# Refining a minibinder against an HPt domain

A histidine stands at one edge of the target site, beside a helical surface of glycines, hydrophobic side chains and glutamates. The target is an HPt domain-containing protein from Kiritimatiellales, and the binder is a 91-residue miniprotein that meets it with its second and third helices.

Target sequence: MSDGGNPREWIAEYIPDLEQRMNAFAVEAMEMDEELKEAFCSELALQSGELEAGLRDNDHERIRRAAHSIKGMGGTIGLPEISVLAEEIGSCVKEGREERCAELARAFIQWSRNYTGQGS

Starting binder sequence: MSLMELLEEILELAEKNPDNFQAHQLIIVVTRHVIEKYKAAKNIKDKKERKRVLRKVRKAMKIGKKYIKGKNPEIEEDVDKIIAILDAALN

Predicted complex (target, then binder):
Amino acid sequence: MSDGGNPREWIAEYIPDLEQRMNAFAVEAMEMDEELKEAFCSELALQSGELEAGLRDNDHERIRRAAHSIKGMGGTIGLPEISVLAEEIGSCVKEGREERCAELARAFIQWSRNYTGQGS
Amino acid sequence: MSLMELLEEILELAEKNPDNFQAHQLIIVVTRHVIEKYKAAKNIKDKKERKRVLRKVRKAMKIGKKYIKGKNPEIEEDVDKIIAILDAALN
């Protein structure tokens, strides 16, 4: 894990009530071998690409769908803070807060590249 | 139904179900992974290596079953059928 791979600290800078909101996504973590870790990393990379395309194309539905998928995954892989971030992205899209949506989505995309090993 | 048809049905059922959101998202990720691995396994010439991949696919489905249990009977039935097909192929 790189220094940029601790998402709780940087997400808290964007979402001050992160710790309270993480409780909604605290679930029994999935039993993970290396193959399933690969599957979830591939899925995060896929959804990161969907967020990036959605931002580029101003496609709110694409952003919403990607955020919905990421929200469902975070707690399961032991990173409920990622679910909170995705929930906030979804709320921003719904409420028309485009600048905050882009800020949060870009931060997720940057983090996910390190987490999934796609920094090349 | 074939194994691939069962896997695709799981995706359809999970994507349209608004309840038990985290479990349905988990089964979607697992099922996509299984589809990819199963397609790749059909191209593996070495029987030993192909069976090793199929055992990993079966393990992923068993893990997915644990997390969908009690939450979507139609998906649970399809997962059971997939595991039975894989059990037969590996014995």

All structures and binding effects described here are computed, and none has been tested by experiment. Each round mutates the binder and compares the result with the parent sequence, the best design up to that point.

## Round 1: Q22K and L26F

The helix 2 mutations Q22K and L26F together rank lower than the parent sequence. Lysine keeps the glutamine's contact with target V27 but loses G72, while phenylalanine adds target F40 to the leucine's partners, M30 and T76. Either the new charge or the added bulk could be responsible, and neither mutation is kept.

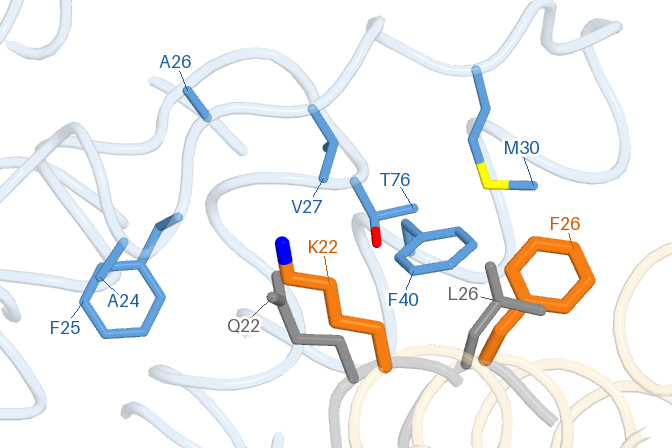
Q22K and L26F near target V27, M30, F40 and T76, with old side chains gray, new ones orange and target residues blue. Only one of the repeated predictions is pictured each time, with dashes for its possible hydrogen bonds; the text goes by what most predictions agree on, which may be fewer bonds.

## Round 2: A60I

A60I, in helix 3, leaves predicted binding essentially unchanged. Alanine only grazes target L36, whereas isoleucine rests against target E35. A hydrophobic group may gain little beside a charged residue, and alanine stays.

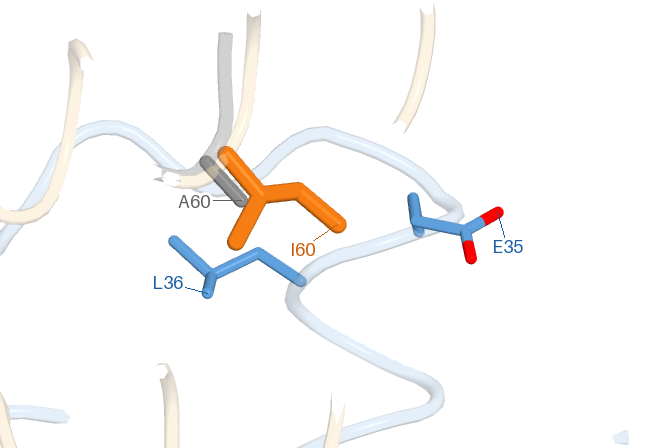
A60I beside target E35 and L36.

## Round 3: L26I and R32Y

Combining L26I and R32Y in helix 2 has a strongly negative predicted effect. Isoleucine still meets target M30 and T76, but tyrosine gives up the arginine's salt bridge to target E43 and finds no lasting partner. Binder H33 also loses its hydrogen bond to target E35. The missing charge pair is a plausible cause, although the discarded mutations are not tested separately.

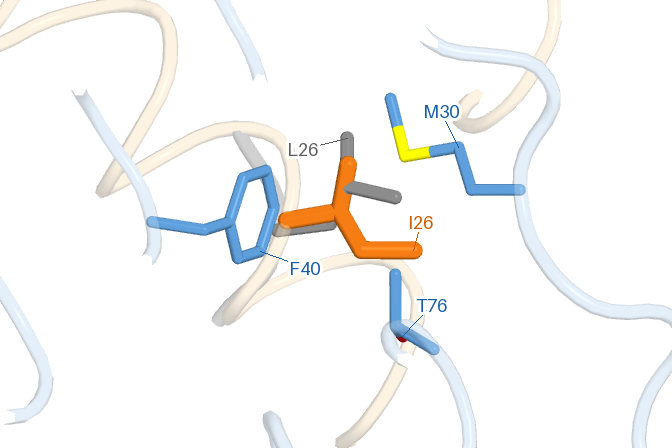
L26I among target M30, F40 and T76.

## Round 4: K59N

With K59N in helix 3, the design ranks about level with the parent sequence. The shorter, neutral asparagine loses the salt bridge to target D33, suggesting that this pairing with a loop contributes little. The parent sequence retains lysine.

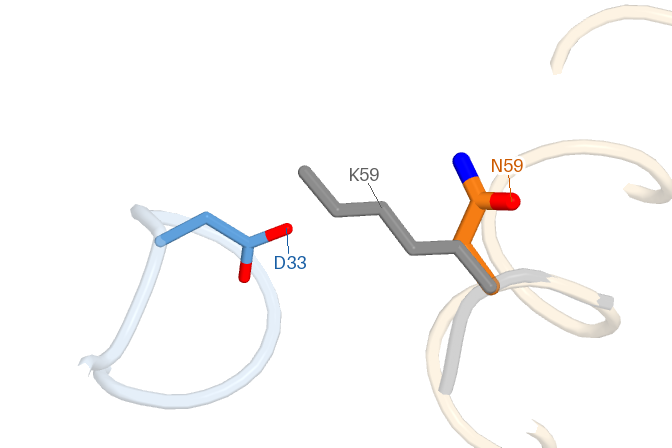
K59N with target D33.

## Round 5: F21I

F21I, in helix 2, makes no appreciable difference to the ranking and is not adopted. Like phenylalanine, isoleucine lies against target H68, K71 and G72, so this patch does not appear to need an aromatic ring.

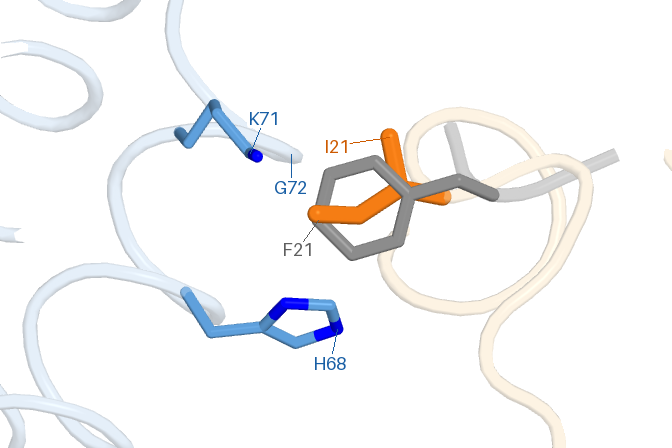
F21I beside target H68, K71 and G72.

## Round 6: F21P and I63N

Predicted binding is reduced when F21P is paired with I63N, and both are dropped. Proline reaches only target H68, losing K71 and G72. In helix 3, asparagine replaces the isoleucine's packing against target M30 and L36 with glancing contacts to M30 and E31. Both mutations remove nonpolar contact, so either could account for the decline.

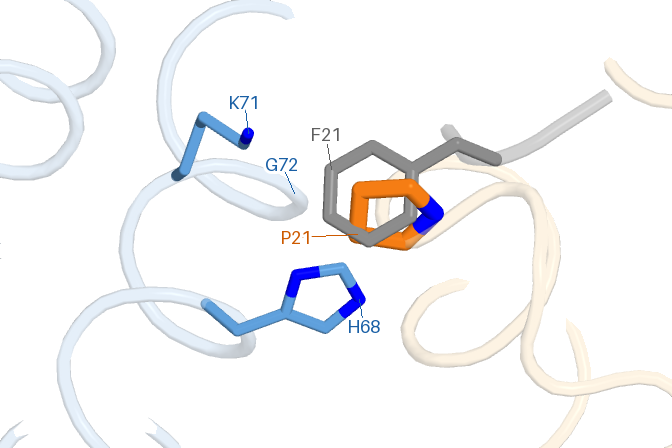
F21P with target H68, K71 and G72.

## Round 7: Q22L and V29I

The helix 2 pair Q22L and V29I ranks worse and is set aside. Binder position 22 still touches target V27 and G72, and position 29 still sits among target A39, F40, E43 and M73. The contacts therefore offer no explanation, though crowding by isoleucine or loss of the polar amide is possible.

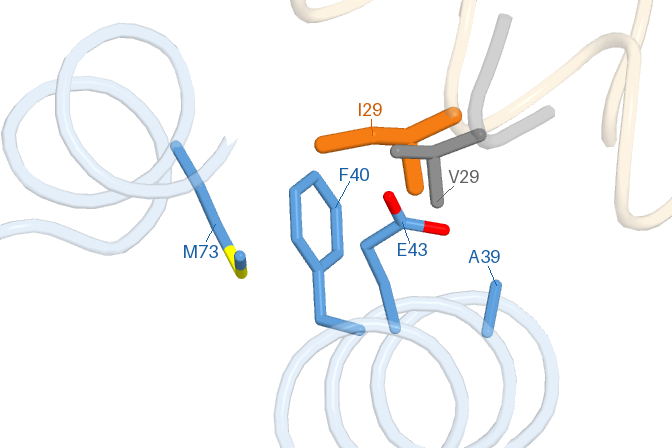
V29I among target A39, F40, E43 and M73.

## Round 8: H33Q

H33Q, alone in helix 2, ranks far lower. Histidine lies against target E35 and A39 and forms a hydrogen bond with E35, whereas glutamine keeps only the A39 contact. The ring probably supplies a shape and bonding geometry that a flexible amide cannot match. A new salt bridge from binder K56 to target E35 does not compensate, and histidine stays.

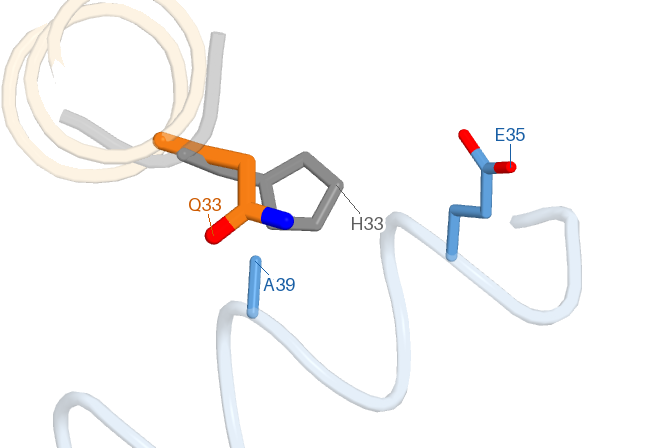
H33Q beside target E35 and A39.

## Round 9: L11I and K56R

Together, L11I and K56R have a positive predicted effect. Binder position 11, in helix 1, has no persistent target contact before or after. In helix 3, arginine preserves the lysine's packing against target E35 and adds a salt bridge to it. The guanidinium group suits a carboxylate partner, making K56R the likelier contributor, but its effect is not isolated. Both mutations enter the parent sequence.

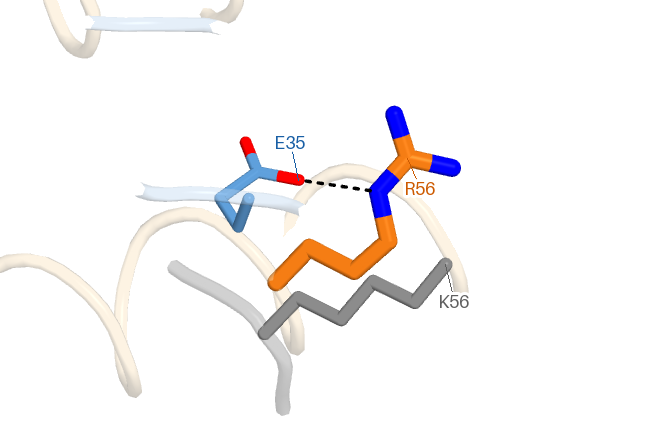
K56R with target E35.

## Round 10: N43D and Y67I

Introducing N43D and Y67I sharply reduces predicted binding, so neither is retained. Binder position 43, in helix 2, has no stable target partner in either form, and position 67, in helix 3, touches target M30 in both. These contacts leave the large drop unexplained. Isoleucine may cover the methionine less well than an aromatic ring, or the added negative charge may be unfavorable.

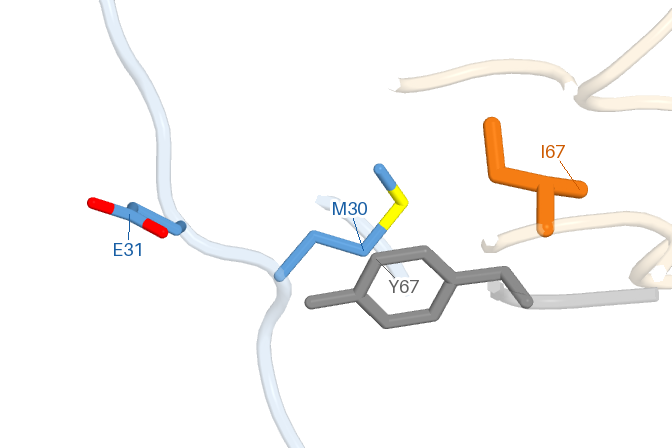
Y67I near target M30 and E31.

## Round 11: K37Q

K37Q, in helix 2, ranks lower. In the parent sequence, lysine forms a salt bridge with target E38, while glutamine merely brushes target E35. Binder H33 also loses contact with E38. Positive charge seems useful along this acidic stretch, and lysine remains.

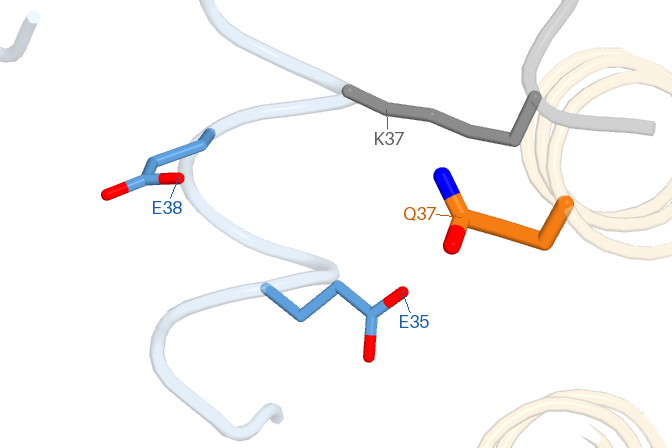
K37Q near target E35 and E38.

## Round 12: F21L

Predicted binding is improved by F21L, which joins the parent sequence. By this stage the phenylalanine contacts only target G72, and leucine recovers H68 and K71 as well. Isoleucine reaches the same residues without benefit in round 5, so the gain may reflect leucine's particular shape or the changed parent sequence.

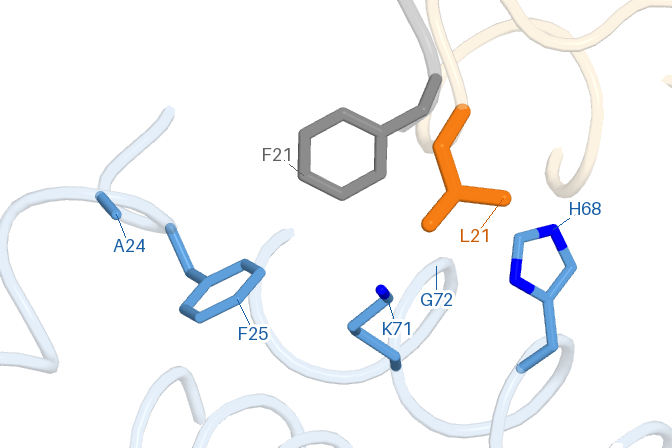
F21L with target A24, F25, H68, K71 and G72.

## Round 13: V29E

The V29E design ranks far worse and is discarded. Glutamate keeps the valine's contacts with target F40, E43 and M73 but loses A39. A longer, charged side chain here probably pays for shedding water and is repelled by target E43.

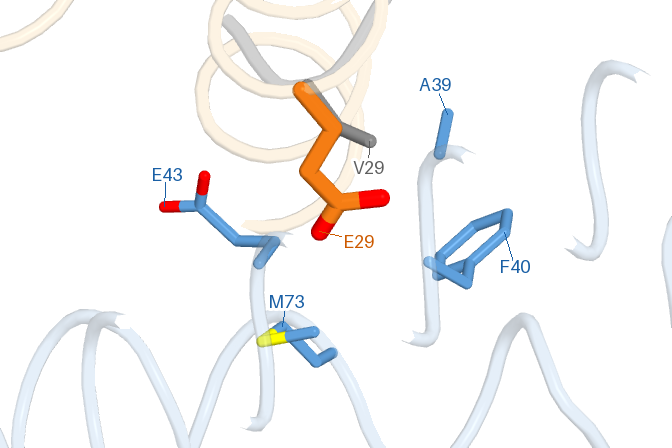
V29E among target A39, F40, E43 and M73.

## Round 14: V30I

The predicted effect of V30I, in helix 2, is roughly neutral. The extra carbon turns a marginal contact with target L36 into firmer packing, and binder L26 reaches target F40. More contact does not necessarily raise the ranking, and valine stays.

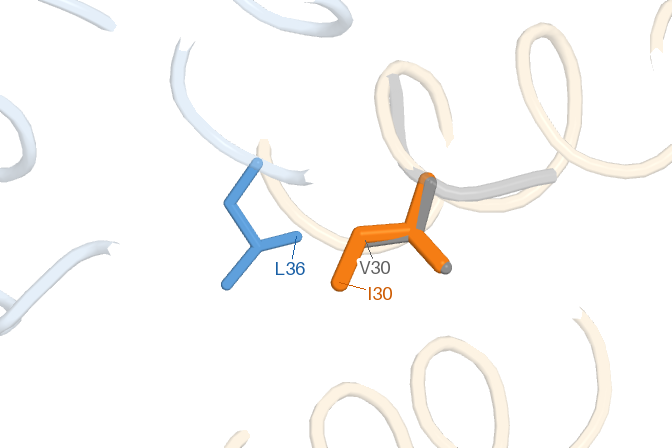
V30I beside target L36.

## Round 15: V29T

V29T ranks higher and is carried forward. Threonine keeps the contacts with target A39, F40 and E43 while releasing M73. Nearby, binder Q25 gains a hydrogen bond to target E43, and binder Q22 and L26 pick up target V27 and F40, respectively. Unlike isoleucine or glutamate, threonine preserves valine's size, and its uncharged hydroxyl may suit this boundary between nonpolar and acidic surfaces.

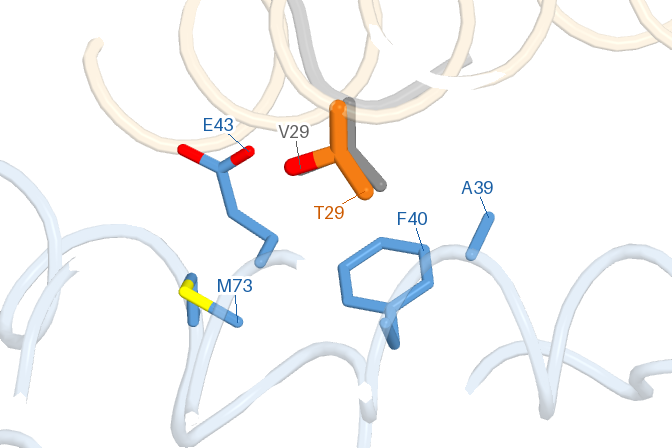
V29T among target A39, F40, E43 and M73.

## Round 16: D87E and A89E

With D87E and A89E, predicted binding is about the same. Both positions lie in helix 4 and make no sustained target contact before or after, which fits the neutral result. The parent sequence stands.

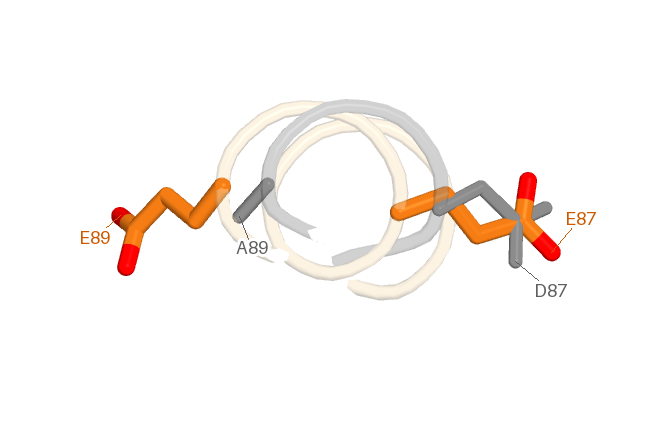
D87E and A89E, with no target residue near enough to be drawn.

## The final design

The best design carries L11I, F21L, V29T and K56R. It ranks far higher than the starting binder, and its interface is predicted with confidence.

Final binder sequence: MSLMELLEEIIELAEKNPDNLQAHQLIITVTRHVIEKYKAAKNIKDKKERKRVLRRVRKAMKIGKKYIKGKNPEIEEDVDKIIAILDAALN

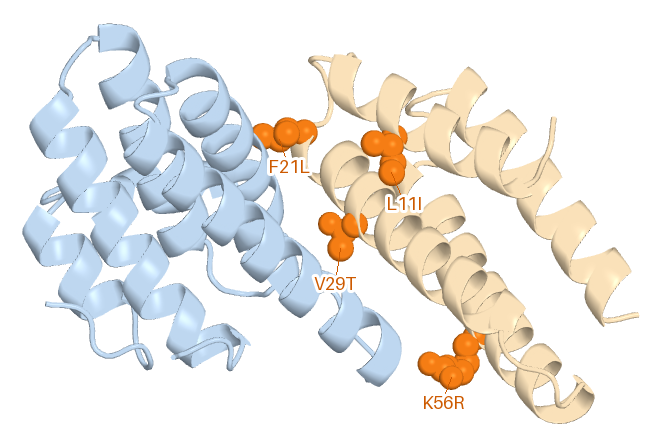
The final complex, with the target pale blue, the binder pale orange and side chains that differ from the start as orange spheres.

## What this target wants from a binder

The predictions favor an interface carried mainly by binder helix 2. Leucine is the preferred residue tried at position 21, against target H68, K71 and G72, and small, uncharged threonine is preferred at 29, against target A39, F40 and E43. Histidine at 33 is strongly favored over glutamine beside target E35. In the final model, binder Q22 and Q25 supply hydrogen bonds, while binder L26, I63 and Y67 cover the hydrophobic patch of target M30, L36 and F40.

The models also favor positive charges opposite the target's glutamates, with binder R32, K37 and R56 pairing with E43, E38 and E35, respectively. Of these, only K37 is tested alone. The charge on binder K59 appears dispensable, and extra bulk at positions 30 and 60 brings no predicted gain.

The clearest changes to avoid are an acidic side chain at binder position 29, loss of the histidine at 33 and loss of charge at 37. Paired mutations suggest, less certainly, caution in enlarging position 29, placing proline at 21, or replacing binder Q22, L26, R32, I63 or Y67.